Nanobody design notes: the MazF mRNA interferase from Actinomycetes

A proline on an exposed loop sits near the middle of the target surface described here, with leucine, isoleucine and alanine side chains around it and several acidic residues at the edges. The target is the mRNA interferase MazF, the toxin half of a well-known bacterial toxin-antitoxin system. The binder is a nanobody, numbered sequentially along its chain rather than by an antibody scheme. Every structure and every verdict on binding below was computed; nothing was measured.

Target sequence: MVNPRFGEVWNAPSGSVLPGGMLCLIVSSDDFNRIRRQYVIVEVVADQLSGDAIICDLGPIGVALTGAPFTVGSSWFAEAESPLAVLDKPIARRAADQIRAILGP

Starting nanobody: QVQLQESGGGLVQAGGSLRLSCVASGRIPSAILMVWFRQAPGKERKFVAAIRGDKTLYAESVKGRFTISRDNAKNTVHLQMNSLKPEDTAVYYCHSINLRTLEQYWGKGTQVTVSS

The two are predicted to dock like this:
């Protein structure tokens, strides 16, 4: 069983309605992920589609839809073997910071 | 169907350099994400670097030492590895990912061994 970590980008076909699955960025902490066996994720798309969306630029990977985080269980990764990419900590932290900014005080 | 073939691996002393190449046997559109991974014996496969278009991303452990580049005319991706350390010893794999279809292809790997 794989153990997705903060800042990793995964293909998660078990949770997608699209052919070929969905790319997602893990934004929950490693401790949360391990203890809860749950992951807070955001979808990653190849290019930004709208100028008014809350997003985080992931360089060559695409953009994270940080305005729409959601929680999934480990079954989303049951058929995955490894992450597609691992972000540098500053980029991953920026994505997490954007999610924190949409939460109320 | 695309086949990826890595080359350029070998044995090198610490502080040395190697240049890996990954050549595609079929056409790869220029907007495809190309990734280098590495795997040491008994360890998980780890991300090293990625390139799509003119954008790059590096693992922190290799930033400043490794450079990924792409020659679109030759369907080739390179990984220039400088200031090599024994910790860089691994099989290096080339990976291609179409971000719209999620079609993926893996190379068979090339061994890099760095002696102290």
């Amino acid at each position: 069983m794989v153990n997705p970590r903060f800042g990793e980008v995964w293909n998660a076909p078990s949770g997608s309605v699209l052919p070929g699955g969905m790319l997602c960025l893990i934004v929950s902490s490693d401790d949360f992920n391990r203890i809860r066996r749950q992951y807070v994720i955001v979808e990653v798309v190849a290019d930004q589609l709208s100028g008014d969306a809350i997003i985080c630029d992931l360089g060559p990977i695409g953009v994270a839809l940080t305005g729409a985080p959601f929680t999934v269980g480990s079954s989303w990764f049951a058929e995955a073997e490894s992450p597609l990419a691992v972000l540098d900590k500053p980029i991953a932290r920026r994505a997490a910071d954007q999610i924190r900014a949409i939460l109320g005080p | 169907q695309v086949q990826l073939q890595e080359s350029g691996g070998g044995l090198v002393q610490a502080g040395g350099s190697l240049r890996l190449s990954c050549v595609a046997s079929g056409r790869i559109p220029s907007a495809i994400l190309m990734v280098w991974f590495r795997q040491a014996p008994g360890k998980e496969r780890k991300f090293v670097a990625a390139i799509r278009g003119d954008k790059t991303l590096y693992a922190e452990s290799v930033k400043g030492r490794f450079t990924i580049s792409r020659d679109n005319a030759k369907n080739t991706v390179h990984l220039q590895m400088n200031s090599l350390k024994p910790e860089d010893t691994a099989v290096y794999y080339c990976h291609s990912i179409n971000l719209r279809t999620l079609e993926q292809y893996w190379g068979k790997g090339t061994q890099v061994t760095v002696s102290s």

The proline is target P60. In the starting model, binder residues L33, R52, K55 and L57 all met it. Binder F37 and I97 lay against target L84, F47 covered A85 and V86, L99 touched A46, and L102 sat on G20, G21 and L23. Acidic target residues D47 and D88 faced binder R52 and K63. Each round below tried one or two mutations on the current lead, which at first was the starting nanobody.

The first round tested R52->A in CDR2. R52 formed a salt bridge with target D47, hydrogen-bonded to the backbone of A46 and P60, and lay against P60. Here R52->A sharply lowered predicted binding, so the starting design remained the current lead. The variant gave no model reliable enough to read new contacts from. Alanine is short and uncharged, so it could not have replaced the salt bridge or the side-chain hydrogen bonds, which probably explains much of the loss.

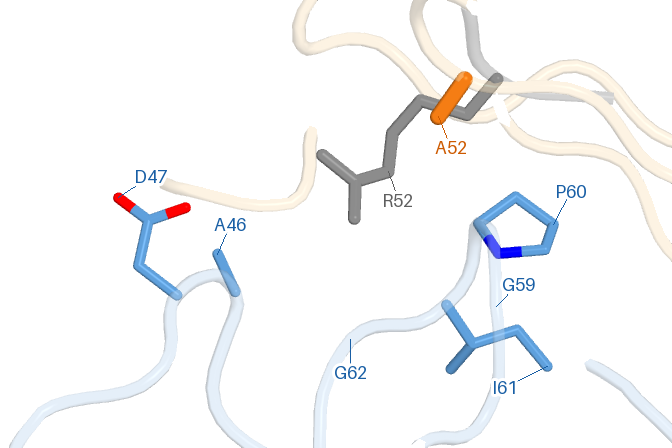
R52->A in close-up, with the old side chain gray, the new one orange, and target residues including A46, D47 and P60 in blue. Here and below, any dashes link polar atoms that lie close in one sampled model; the text goes by what most predictions agree on, which may be fewer bonds.

The next round combined Y58->I in CDR2 with R100->Y in CDR3. Y58 made only slight contact with target D88, and R100 had no steady partner on the target. The Y58->I/R100->Y variant was predicted to bind the target better, and it became the current lead. I58 still only grazed D88, while Y100 settled against A46 and D47 and hydrogen-bonded to D47. Binder R45 also gained a salt bridge with target E81. Tyrosine offers both a ring and a polar hydroxyl, which may suit this spot beside an acidic residue, but the two mutations came together and the gain cannot be assigned to either.

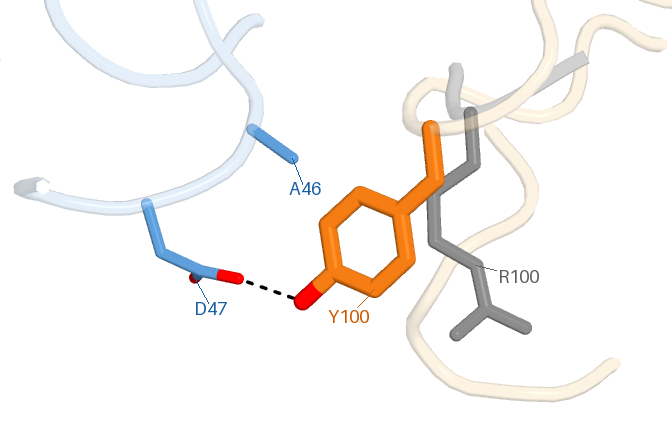
R100->Y in close-up, beside target residues A46 and D47.

T56->V/L57->I followed, both in CDR2. T56 lay at the fringe of P60, while L57 was buried against target P60, I61 and L87. Per the run, T56->V/L57->I appeared to compromise predicted binding, and the current lead was kept. V56 stayed at the edge of P60. I57 held P60 and I61 but no longer reached L87, and binder F37 picked up a contact with P83. Isoleucine is as greasy as leucine but branches differently, so the lost L87 contact may have mattered; with two mutations in play, that remains a guess.

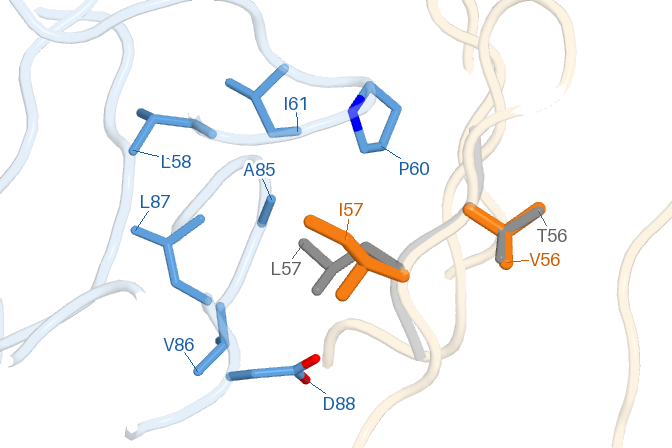
L57->I and T56->V in close-up, near target residues P60, I61 and L87.

L99->V then trimmed a CDR3 side chain that rested on target A46. Here L99->V lowered predicted binding, and the current lead did not change. V99 still touched A46, so the direct contact survived. The differences lay elsewhere: L33 came away from L84, R45 lost its salt bridge with E81, and L102 no longer met G20, while binder E44 gained a salt bridge with target R5. Valine is smaller than leucine and may have filled this part of the interface less well, though the contacts do not prove that this caused the other shifts.

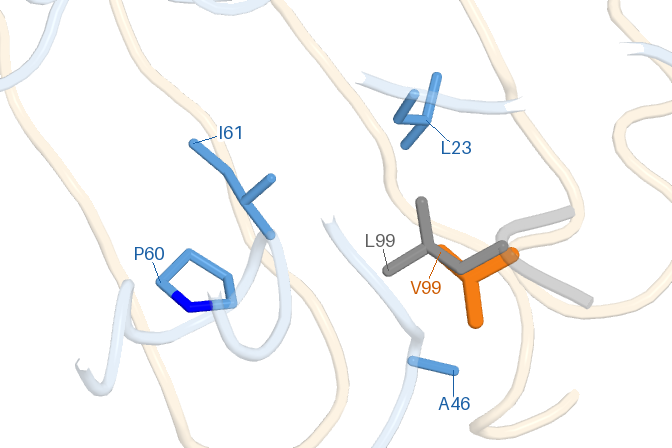
L99->V in close-up, with target residues L23, A46, P60 and I61.

Another CDR2 pair came next, I51->F/T56->I. Both old residues touched target P60 only lightly. The I51->F/T56->I variant was predicted to bind the target much worse, and the current lead stayed in place. Its interface could not be modelled with confidence, so there are no new contacts to compare. Both new side chains are larger than the ones they replaced, and crowding is a plausible cause, but the round does not show which mutation did the damage.

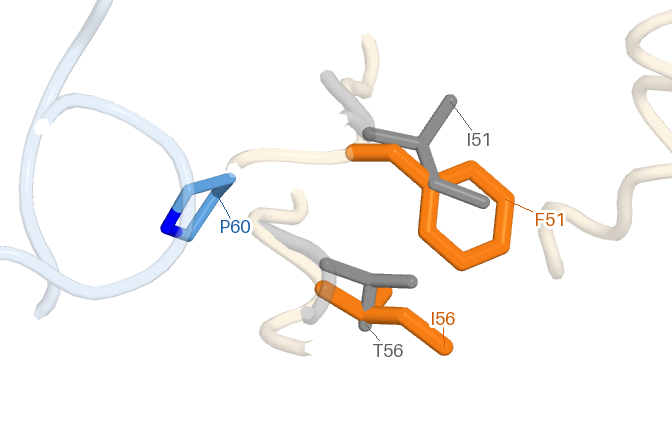
I51->F and T56->I in close-up near target P60, with the variant laid onto the earlier design's pose.

L57->E/L102->I changed CDR2 and CDR3 at once. L57 was in contact with target P60, I61 and L87, and L102 with G20, G21, M22 and L23. Per the run, L57->E/L102->I appeared to compromise predicted binding badly, and the current lead was retained. E57 kept P60, lost I61 and L87, touched I91, and ended up near D88, another negative charge. I102 met only N11 and L23. The backbone of binder E60 gained a hydrogen bond to D88 and Q104 reached L84, but L33 and F37 both lost L84, and R45 lost E81. An acid in a greasy patch close to another acid is a likely problem, although I102 also gave up contacts and may share the blame.

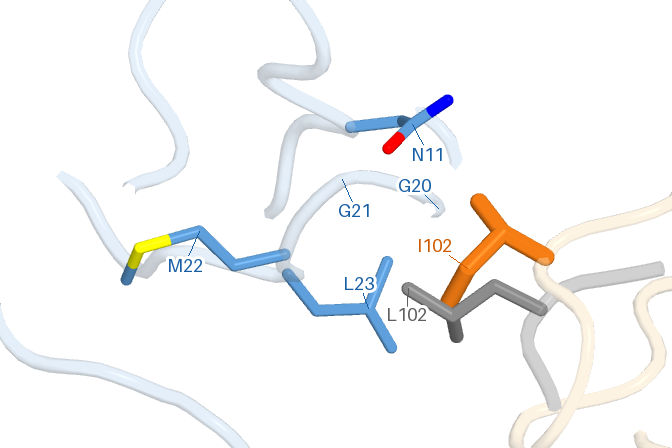
L102->I in close-up, among target residues N11, G20, G21, M22 and L23.

I97->F was tested alone. I97, in CDR3, had a single target partner, L84. Here I97->F raised predicted binding, and the mutation was carried into the current lead. F97 covered N11 and L23 as well as L84, while L102 lost its contact with L23. The larger aromatic side chain probably buried more of this mostly greasy pocket, and since nothing else was changed, the predicted gain belongs to this mutation.

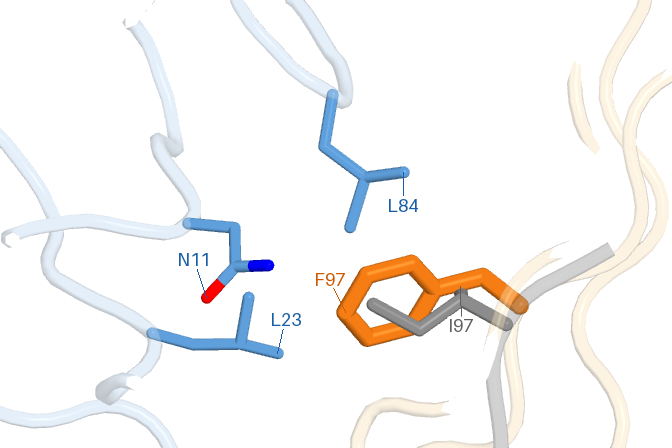
I97->F in close-up, with target residues N11, L23 and L84.

A31->D/L102->Y joined a CDR1 mutation to one in CDR3. A31 had no steady contact with the target, and L102 was by now resting on G21 and M22. The A31->D/L102->Y variant was predicted to bind the target better and became the current lead. Y102 spread over N11, G20, G21, M22 and L23 and hydrogen-bonded to the backbone of L23, and Y100 made contact with D47. D31, by contrast, sat near D47, a like charge that would not be expected to help. The broader contact of Y102 is the likelier source of the gain, but the pair was never split.

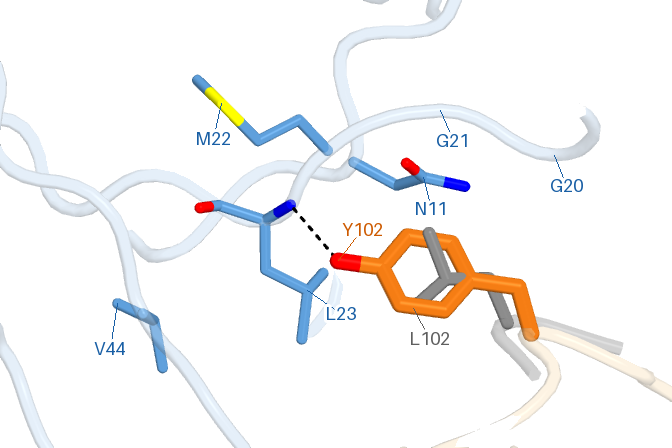
L102->Y in close-up, with target residues N11, G20, G21, M22, L23 and V44.

I58->L revisited the CDR2 position at the fringe of D88, where I58 had only slight contact. Per the run, I58->L appeared to be neutral for predicted binding, and the current lead kept I58. L58 grazed D88 in the same way. Two greasy side chains of equal size with so little to touch would be expected to behave much alike.

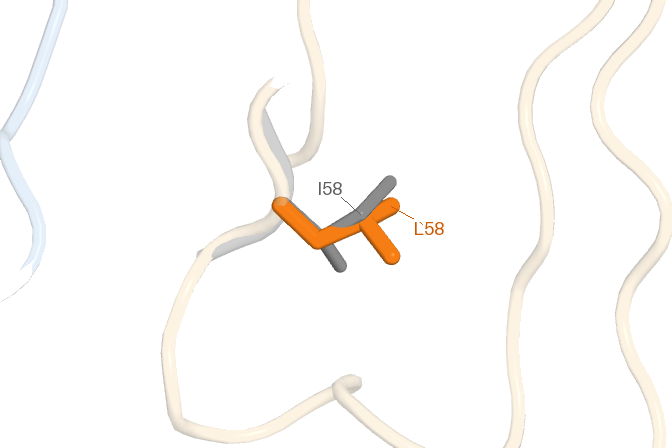
I58->L in close-up, where no target residue is near enough to be drawn.

K55->Y/L57->F put two aromatic residues into CDR2. K55 lay over target G59 and P60, and L57 was against P60, I61 and L87. Here K55->Y/L57->F greatly lowered predicted binding, so the current lead was left as it was. No trustworthy interface came out of the modelling. Both new side chains are bulky and may have been hard to fit side by side around P60, but the round cannot say which of them was at fault.

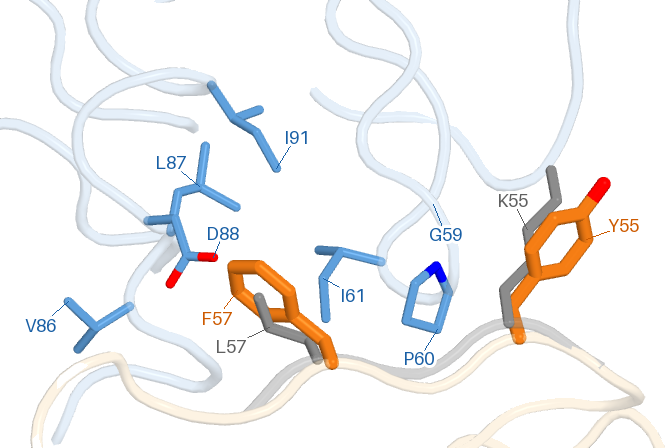
L57->F and K55->Y in close-up, with target residues including G59, P60, I61 and L87.

R52->Y returned to the CDR2 arginine. In the current lead, R52 hydrogen-bonded to the backbone of A46 and P60 and lay against P60; the salt bridge with D47 seen in the starting model was no longer present. The R52->Y variant was predicted to bind the target much worse, and the lead was unchanged. Again there was no dependable model of the new contacts. Tyrosine has a ring and a hydroxyl but lacks arginine's positive charge and long, flexible chain, and it apparently could not stand in for them.

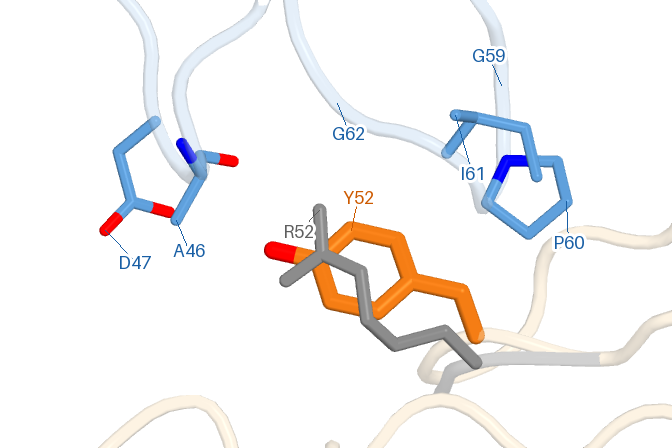
R52->Y in close-up near target A46, D47 and P60, with the variant laid onto the earlier design's pose.

F97->D was another single mutation. F97 was nestled against target L23 and L84. Per the run, F97->D appeared to compromise predicted binding severely, and F97 was kept. D97 had only slight contact with N11, L23 and L84, and Y102 lost N11, L23 and its hydrogen bond to the L23 backbone. A small charged side chain is a poor match for two leucines, which probably accounts for the drop.

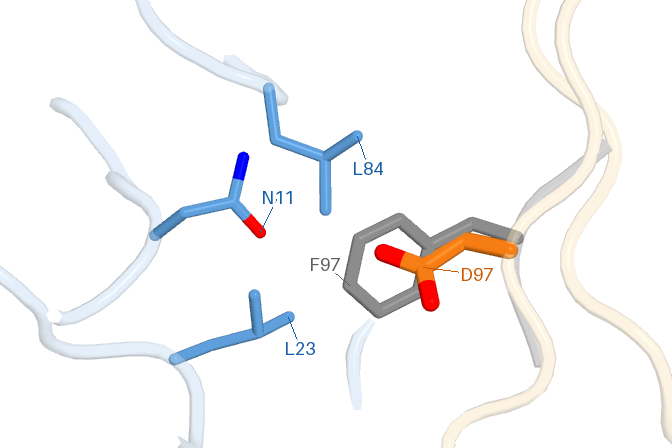
F97->D in close-up, with target residues N11, L23 and L84.

L57->H/Y102->D altered two well-buried contacts together. L57 touched P60, I61 and L87, while Y102 covered N11, G20, G21, M22 and L23 and hydrogen-bonded to the L23 backbone. Here L57->H/Y102->D strongly lowered predicted binding, and the current lead stood. H57 kept P60 and met D88, but lost I61 and L87. D102 was left with M22 alone. L99 gained L23, and Q104 gained a hydrogen bond to N11. Both replacements are more polar than what they displaced and covered less of the target, so either or both may be responsible.

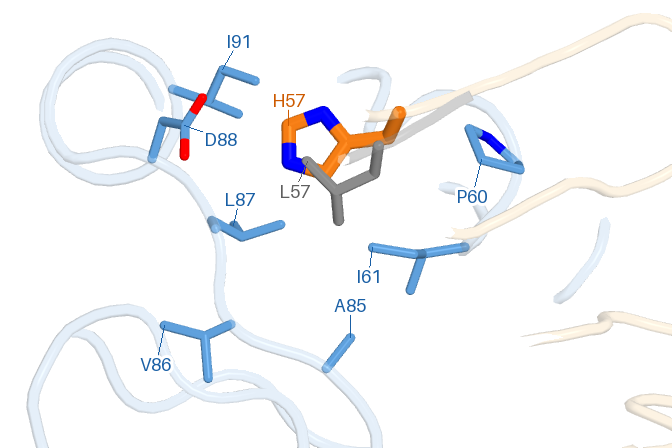
L57->H in close-up, with target residues including P60, I61, L87 and D88.

F97->W/Q104->L enlarged one CDR3 side chain and made another greasy. F97 lay against L23 and L84, and Q104 made slight contact with N11. The F97->W/Q104->L variant was predicted to bind the target much worse, and it was not carried forward. W97 reached N11, L23 and L84, which on its own looks like an improvement, while L104 had no steady contact. Y102, however, lost N11 and its hydrogen bond to the L23 backbone and moved onto L18, and R45 lost E81. Tryptophan is bulkier than phenylalanine and may have disturbed its neighbours, but the part played by Q104->L is unknown.

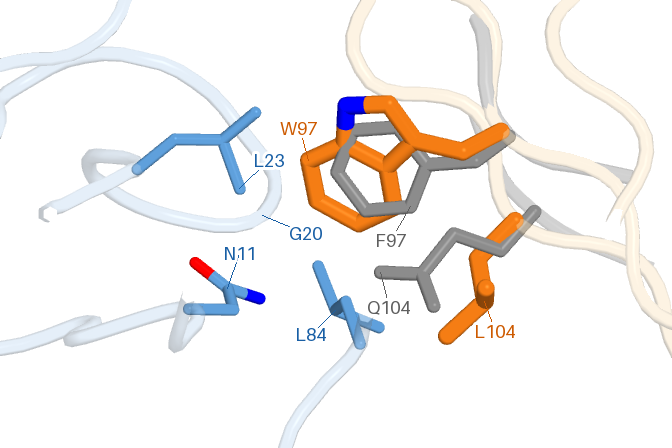
F97->W and Q104->L in close-up, with target residues N11, G20, L23 and L84.

I58->Y/Y102->R came next. I58 still only skimmed D88, and Y102 held its broad contact from N11 to L23 along with the hydrogen bond to the L23 backbone. Per the run, I58->Y/Y102->R appeared to compromise predicted binding, and the current lead remained. Y58 skimmed D88 as before. R102 hydrogen-bonded to N11 and to the backbone of G20 and lay on G21 and M22, but lost L23. Arginine made polar contacts here without the tyrosine ring, and that trade may have been unfavourable, though Y58 was not tested separately in this setting.

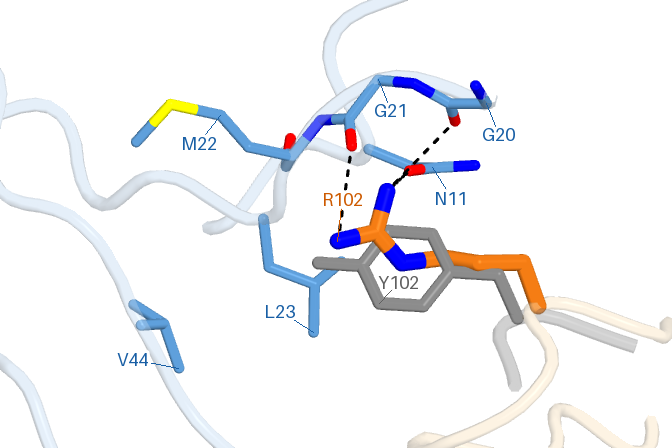
Y102->R in close-up, with target residues N11, G20, G21, M22, L23 and V44.

I51->V/R52->G trimmed two neighbours in CDR2. I51 was at the margin of P60, and R52 supplied its hydrogen bonds to the backbone of A46 and P60. Here I51->V/R52->G markedly lowered predicted binding, so neither mutation was adopted. V51 kept the same slight contact, but G52 retained only a trace of P60 and none of the hydrogen bonds, and R45 lost a hydrogen bond to S82. Glycine has no side chain with which to replace arginine, which is the probable main cause, although I51->V came with it.

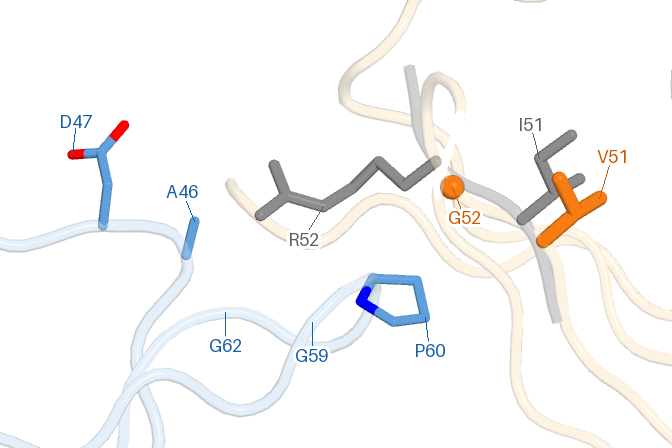
R52->G and I51->V in close-up, with target residues A46, D47, G59, P60 and G62.

A50->Q placed a long polar side chain where a small one had brushed P60 and I61. The A50->Q variant was predicted to bind the target much worse, and A50 was retained. The model was too uncertain to show where Q50 would go. Glutamine is both larger and more polar than alanine, so a lack of room beside P60 and I61 is a reasonable guess, not an observation.

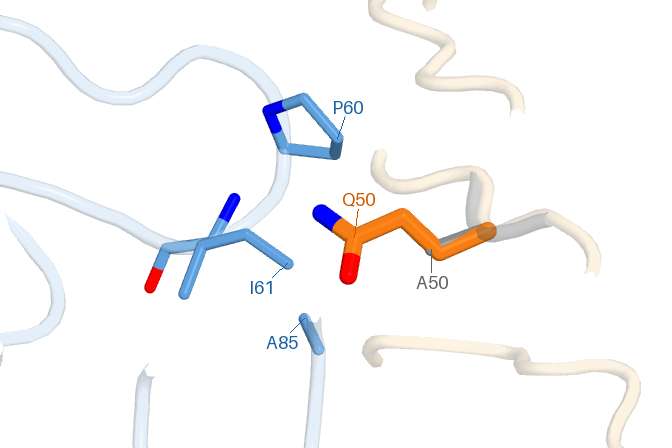
A50->Q in close-up near target P60, I61 and A85, with the variant laid onto the earlier design's pose.

The best design overall was therefore the lead set by A31->D/L102->Y. It carried five mutations relative to the start, A31->D, Y58->I, I97->F, R100->Y and L102->Y, and was predicted to bind far better than the starting nanobody, with a confidently modelled interface.

Final nanobody: QVQLQESGGGLVQAGGSLRLSCVASGRIPSDILMVWFRQAPGKERKFVAAIRGDKTLIAESVKGRFTISRDNAKNTVHLQMNSLKPEDTAVYYCHSFNLYTYEQYWGKGTQVTVSS

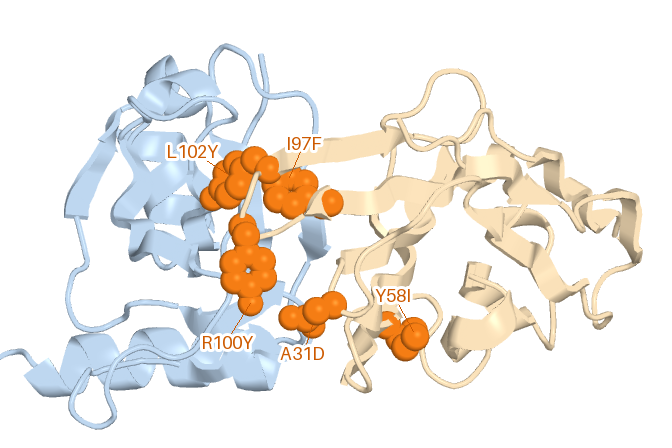
The whole final complex, with the target pale blue, the binder pale orange, and the side chains that differ from the start shown as orange spheres.

Taken together, the predictions favor a binder that closes around P60 with a greasy side chain and an arginine, and fills the neighbouring leucine pocket with aromatic residues. Position 52 wants arginine: alanine and tyrosine each failed alone, and glycine failed alongside I51->V. Position 57 favors leucine against P60, I61 and L87; isoleucine, glutamate, phenylalanine and histidine all came out worse, though always with a second mutation. Position 97 wants a phenylalanine-sized aromatic facing L23 and L84. Isoleucine was weaker and aspartate much worse, while the tryptophan result is clouded by Q104->L.

Position 102 seems to favor tyrosine, which combines broad contact with a hydrogen bond to the L23 backbone, but every mutation there was paired with another. Tyrosine at 100 is a reasonable choice beside A46 and D47, with the same caution. Leucine at 99 was predicted to be better than valine, and alanine at 50 better than glutamine. Position 58 tolerates isoleucine or leucine and offers little to gain. The predictions advise against acidic residues near L23 and L84, and against adding bulk in CDR2 close to P60 without checking that it fits. D31 should not be copied as a proven improvement, since it sits near the like-charged D47 and was never tested alone.